# Designing a nanobody against a response regulator domain

An arginine juts from a helix on our target, its positive charge set among oily leucine, isoleucine and methionine side chains. The target is a response regulatory domain-containing protein from Bacteroidota, and the binder is a 123-residue nanobody.

Target sequence: MVLIDDDSLTNIINKRIIQMVNTTIEVVVFTDIEAAEIFLKTADQSGDYLILLDVNFPFSSGWEFLENYQQFHIQSKVIVLSSSIDTYDRDKARKYSMVVDYITKPLSLEMVKEMLYA

Starting nanobody: QVQLVESGGGLAKPGGSLRLSCVATGTLFKYYFMGWYRQAPGKDRELVAEIFSPRIIIYADSVKGRFTISRDDAKNAVYLQMSDLKSEDTAVYYCNIRDYDDDDPNLDAIDYWGQGTRVTVSS

The two are predicted to dock like this:
Amino acid sequence: MVLIDDDSLTNIINKRIIQMVNTTIEVVVFTDIEAAEIFLKTADQSGDYLILLDVNFPFSSGWEFLENYQQFHIQSKVIVLSSSIDTYDRDKARKYSMVVDYITKPLSLEMVKEMLYA
Amino acid sequence: QVQLVESGGGLAKPGGSLRLSCVATGTLFKYYFMGWYRQAPGKDRELVAEIFSPRIIIYADSVKGRFTISRDDAKNAVYLQMSDLKSEDTAVYYCNIRDYDDDDPNLDAIDYWGQGTRVTVSS
Repeated sequence: MVLIDDDSLTNIINKRIIQMVNTTIEVVVFTDIEAAEIFLKTADQSGDYLILLDVNFPFSSGWEFLENYQQFHIQSKVIVLSSSIDTYDRDKARKYSMVVDYITKPLSLEMVKEMLYA
Repeated sequence: QVQLVESGGGLAKPGGSLRLSCVATGTLFKYYFMGWYRQAPGKDRELVAEIFSPRIIIYADSVKGRFTISRDDAKNAVYLQMSDLKSEDTAVYYCNIRDYDDDDPNLDAIDYWGQGTRVTVSS
């Protein structure tokens, strides 16, 4: 799984919850959109990743990731994480074909089980 | 170097109670989980309970409703209140700290373990 979020505390909690569901899942963390783009462009050749993306970066950079996604040779699915239940952000996320779900933080064990095993 | 010292283990009757304590010494980063694992004879070590904050607590299904985890950051301690003890709770209980350096680029944890405290529930 790939975590893209500028908040280290959120990443720590989410990484721990993912690992509690399945300790064998590789979790790669990025606090910087450009670093995540570089990694995915070279490492993701067949859609083997699940991307958890926080859109609430400074200066709206989470949405920029989704806009730039079409330039990548990646087929990985994106789940958008948000601190808001605002229907505007949910509807905006649905316009991106790679986005398969929209989830309100904080992440739970049940949510992660659904992501991995549903 | 972080060191963990468990106490409070011992012999209990079914339906009884025990309280485990673990005190950490040494230097920890800002963010860490404190928890308890157990290992019964012939079985793998399993999570019992883990706490980050009063709002972020995780219990194994087998102990939910019977065990309560808490932490005291002033004492750098974690506690496990065990109630309604059963024979299947017999195990060595290990204190664990999962410490995170928030400057680590991938946020890989450093695990610290105690030496274990034995809990025996005899019917």

That arginine is R16, numbering each chain sequentially rather than by an antibody scheme. In the starting model, the nanobody surrounds it with F33, Y37, E50 and R98, while its CDR3 loop reaches toward the target's K15 and a nearby strand. All structures here are computer models, and every effect on binding is predicted from them, not measured.

1. Does the variant with I58->R and Y100->W retain less affinity than the starting design? Yes, it is predicted to retain far less. Originally, I58 in CDR2 rests against the target's M20, and Y100 in CDR3 against its I12. The variant has no reliable pose. A charge beside methionine or an oversized ring could be responsible, but the two mutations cannot be separated.

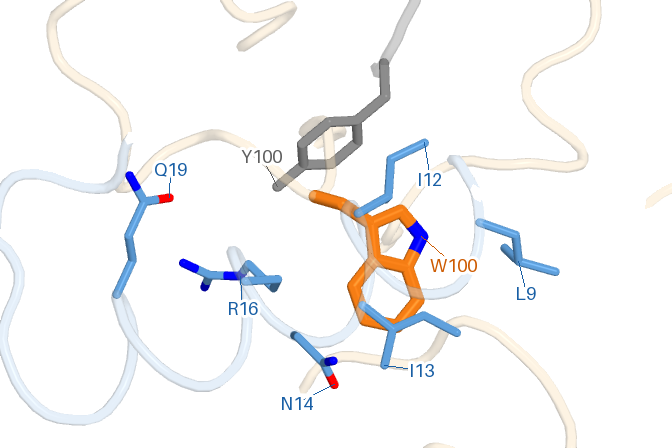
Y100->W laid onto the earlier pose near target I12, R16 and Q19, with the old side chain gray, the new one orange and target residues blue. Dashes in these pictures mark polar contacts in a single prediction; the text counts only contacts that most of the models share.

2. Is binding preserved with Y100->V? It is preserved and improved in the prediction, making this the best design so far. Valine keeps the contact with the target's I12, and F33 in CDR1 now touches I12 too. The smaller side chain may leave room for that ring to settle against the helix.

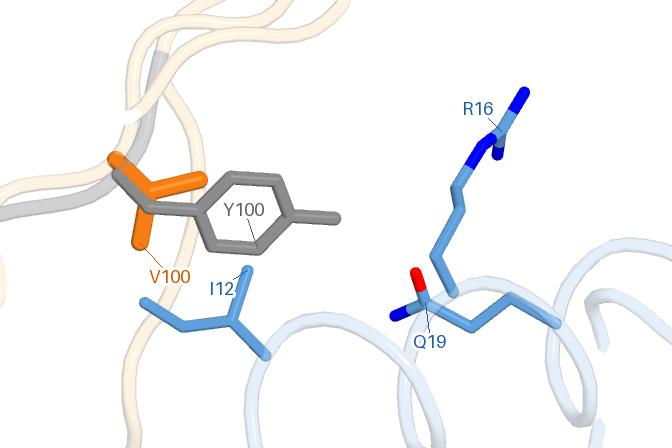
Y100->V with target I12, R16 and Q19.

3. Is R98->S likely to make the nanobody stickier? No, predicted binding is about the same, so R98 stays. This CDR3 arginine lies against the target's R16, positive beside positive. Serine replaces that pairing with a hydrogen bond, and the nanobody's N96 also bonds to R16. Perhaps the lost packing cancels the relief from repulsion.

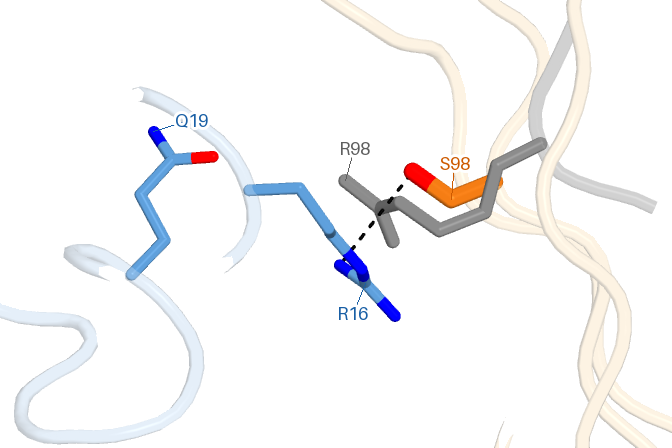
R98->S with target R16 and Q19.

4. Are N106->F and D108->I likely to harm binding? Yes, the predicted harm is large. In CDR3, N106 hydrogen-bonds to the backbone of the target's V27 and V29 and uses its own backbone to hold the target's K15, which also forms a salt bridge with D108. Oily side chains cannot supply such polar bonds, which may explain why no dependable pose emerges.

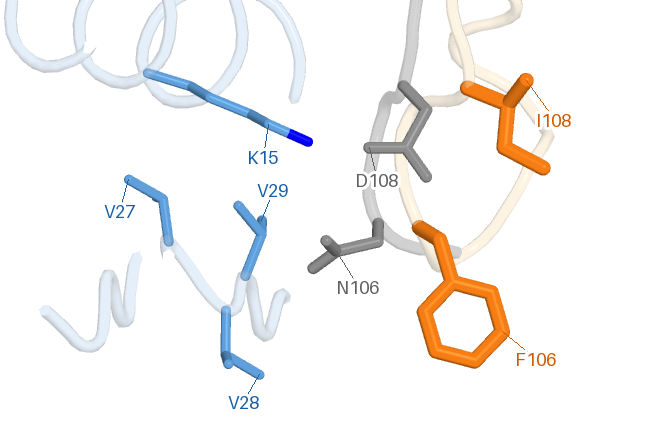
N106->F and D108->I with target K15, V27, V28 and V29.

5. What do R98->K and V100->Y do to affinity? They leave the computed affinity about where it is, and the pair is not kept. Lysine still puts a positive charge against the target's R16, and tyrosine still touches its I12, while the nanobody's F33 trades I12 for I13. Since valine beats tyrosine in design 2, lysine may be offsetting a loss, though it is not tested alone.

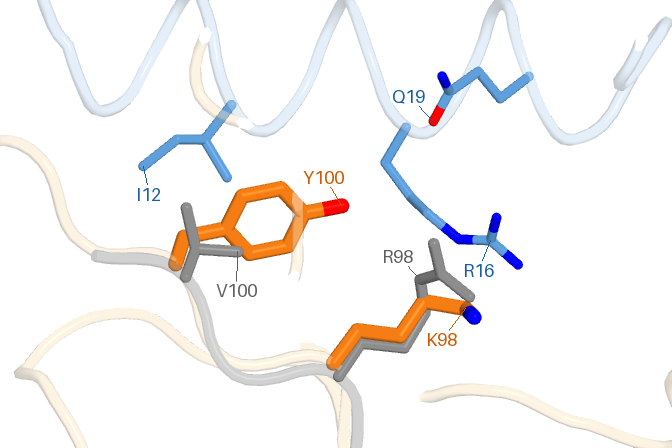
R98->K and V100->Y with target I12, R16 and Q19.

6. Which way does affinity move with I56->F and R98->K? Upward, in the prediction, and both mutations are carried forward. In CDR2, I56 touches only the target's I13, whereas phenylalanine spans I13, I17 and M20. K98 meets the target's R16 much as arginine does. Fuller coverage of the helix's oily face is a plausible reason for the gain, but the credit belongs to the pair.

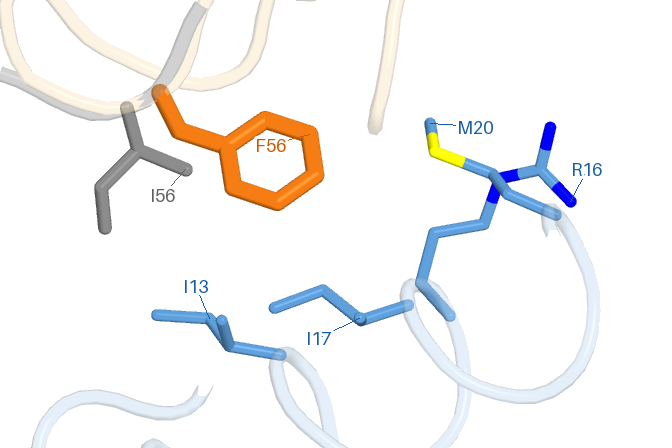
I56->F with target I13, R16, I17 and M20.

7. Does the F52->R variant retain less affinity than the best design so far? Yes, it is expected to retain less. F52 in CDR2 lies on the target's L9 and I13. With arginine, the nanobody adopts a different pose, where R52 leans on the target's R94 and hydrogen-bonds to the backbone of its R94, Y96 and V99. The original hydrophobic patch probably has little to offer a charged group.

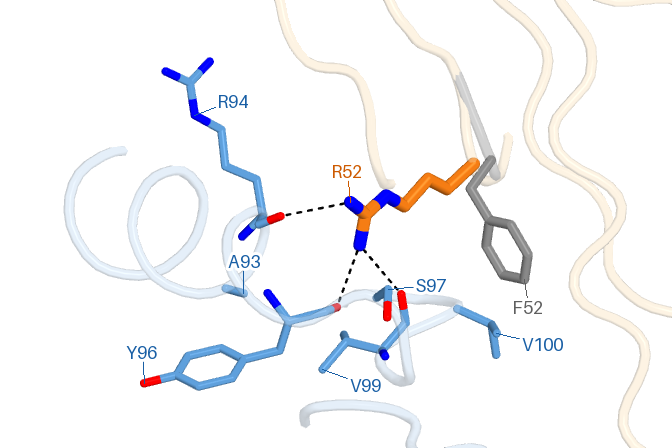
F52->R with target R94, Y96 and V99, the old binder laid onto the new pose.

8. Is binding preserved with K98->R and N106->S? No, modelled binding is reduced. Position 98 keeps its contact with the target's R16. S106 still bonds to the target's K15 and V29 but loses V27, and the nanobody's F56 slips off M20. Serine may be too short to bridge the strand as asparagine does, although the return to arginine could also contribute.

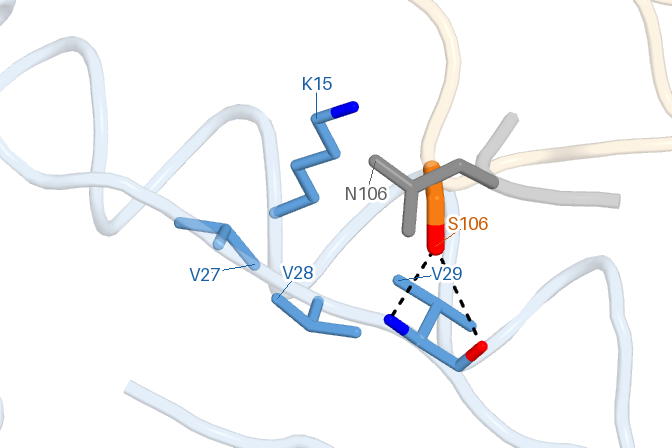
N106->S with target K15, V27, V28 and V29.

9. Are R55->S and I110->T likely to make the nanobody stickier? Yes, it is predicted to be stickier, and this becomes the best design so far. Neither position 55 in CDR2 nor position 110 in CDR3 touches the target consistently, before or after mutation. The contacts do not explain this gain.

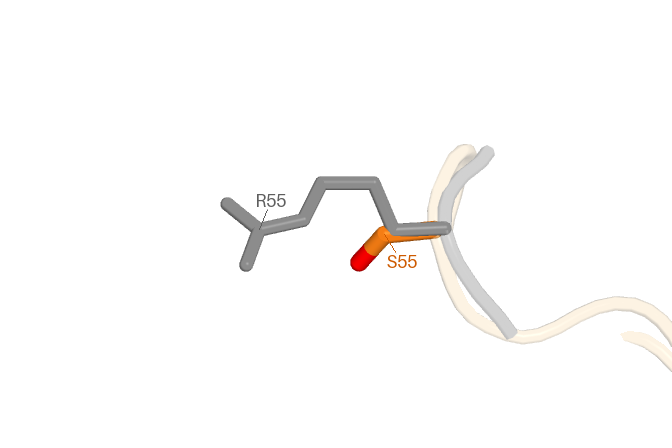
R55->S, with no target residue close enough to be drawn.

10. Are F33->S and D108->E likely to be harmful? Yes, predicted binding falls sharply. F33 sits against the target's I12 and R16, while serine makes no lasting contact. The nanobody's E50 and F56 also lose the target's M20, and its F52 leaves L9 and picks up R16. Because E108 keeps the salt bridge to the target's K15, the missing ring is the likelier cause, though this design does not isolate it.

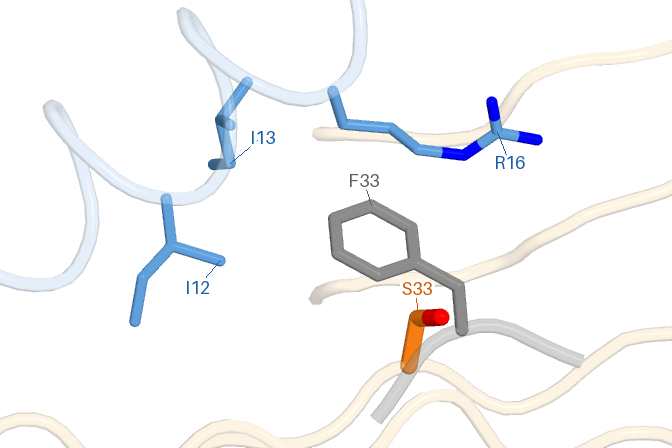
F33->S with target I12, I13 and R16.

11. What happens to affinity with N106->M and D108->S? The computed affinity drops. M106 keeps its backbone bond to the target's K15 and rests on V28, but gives up the hydrogen bonds to V27 and V29. S108 only grazes K15, with no salt bridge. The new oily contact seems a poor exchange for these polar links.

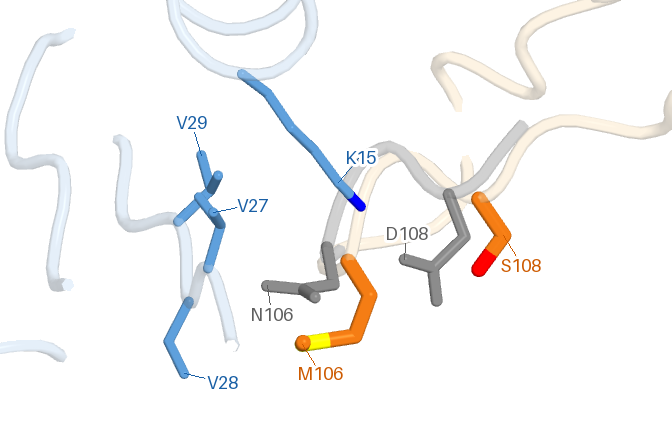
N106->M and D108->S with target K15, V27, V28 and V29.

12. In which direction does L107->V move affinity? Downward, according to the model. L107 in CDR3 nestles among the target's S8, N11, I12 and V29, whereas valine merely brushes K15. The loop rearranges: its P105 takes over the backbone bond to K15 from N106, both rest on V29, and N106 loses its bond to V27. Leucine's extra reach appears to seat the loop.

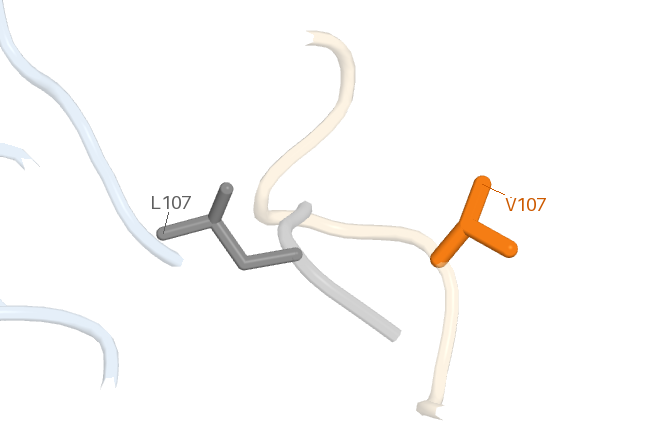
L107->V with the old binder laid onto the new pose and no target residue close enough to be drawn.

13. Does the F56->N variant hold less affinity than the best design so far? Yes, far less is predicted. Asparagine keeps the target's I17 but loses I13 and M20. It instead touches the target's S108 and L109 and bonds to the backbone of target L107 and L109, while the nanobody's I58 loses L109. These new bonds apparently cannot replace a ring spread across the helix.

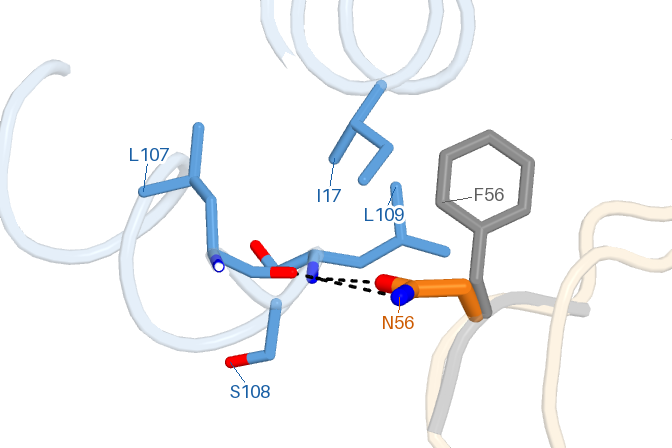
F56->N with target I17, L107, S108 and L109, the old binder laid onto the new pose.

14. Is binding preserved with N106->T and D108->H? No, it is predicted to weaken. T106 keeps the backbone bond to the target's K15 but loses the strand, and H108 hardly reaches K15. Elsewhere, the nanobody's F52 gains the target's I12, its L107 gains a backbone bond to K15, and its I58 loses L109. As in design 11, losing the strand bonds and salt bridge together is the probable cost.

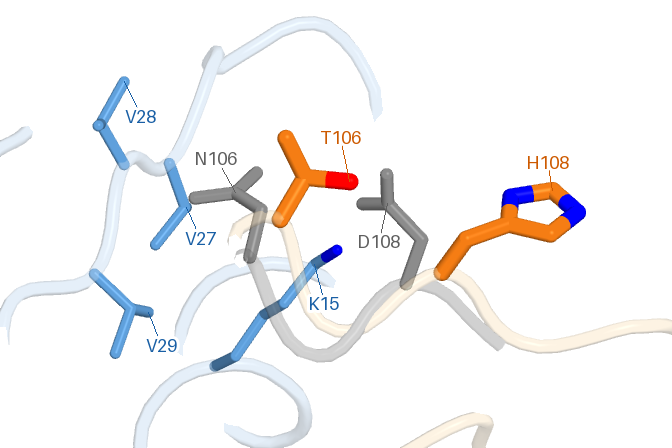
N106->T and D108->H with target K15, V27, V28 and V29.

15. Is E50->K likely to harm binding? Yes, the expected loss is large. E50 in CDR2 forms a salt bridge with the target's R16 and lies against both R16 and M20. Lysine reverses the charge, presumably turning attraction into repulsion, and the model can no longer place the nanobody with confidence.

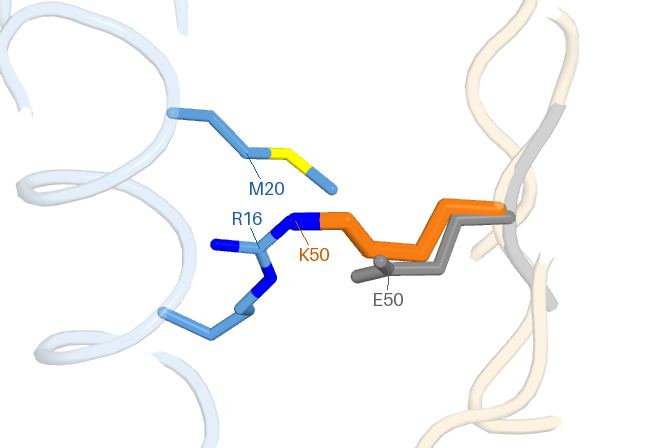
E50->K laid onto the earlier pose, with target R16 and M20.

The best design overall is design 9, carrying R55->S, I56->F, R98->K, Y100->V and I110->T. It is predicted to bind far better than the start, with moderate confidence in its modelled interface.

Final nanobody: QVQLVESGGGLAKPGGSLRLSCVATGTLFKYYFMGWYRQAPGKDRELVAEIFSPSFIIYADSVKGRFTISRDDAKNAVYLQMSDLKSEDTAVYYCNIKDVDDDDPNLDATDYWGQGTRVTVSS

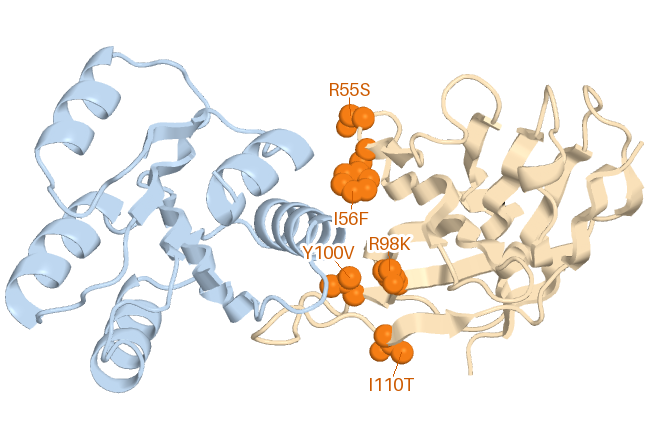
The final complex, with the target pale blue, the nanobody pale orange and side chains that differ from the start as orange spheres.

So what does this target want? The predictions favor hydrophobic cover over its L9, I12, I13, I17 and M20, supplied by aromatic rings at nanobody positions 33, 52 and 56, with Y31, I58 and a compact V100 alongside. They also favor acidic partners for its positive charges: E50 for R16, which Y37 also hydrogen-bonds, and D108 for K15. In CDR3, they prefer a full-length leucine at 107 and an asparagine at 106 to bond with the strand, although 106 and 108 are only ever changed alongside another position. Position 98 appears more tolerant, despite its like charge beside R16.

The changes to avoid, by these predictions, are reversing the charge at 50, swapping the rings at 33, 52 or 56 for polar or charged side chains, shortening 107, and giving up the polar links at 106 and 108 together.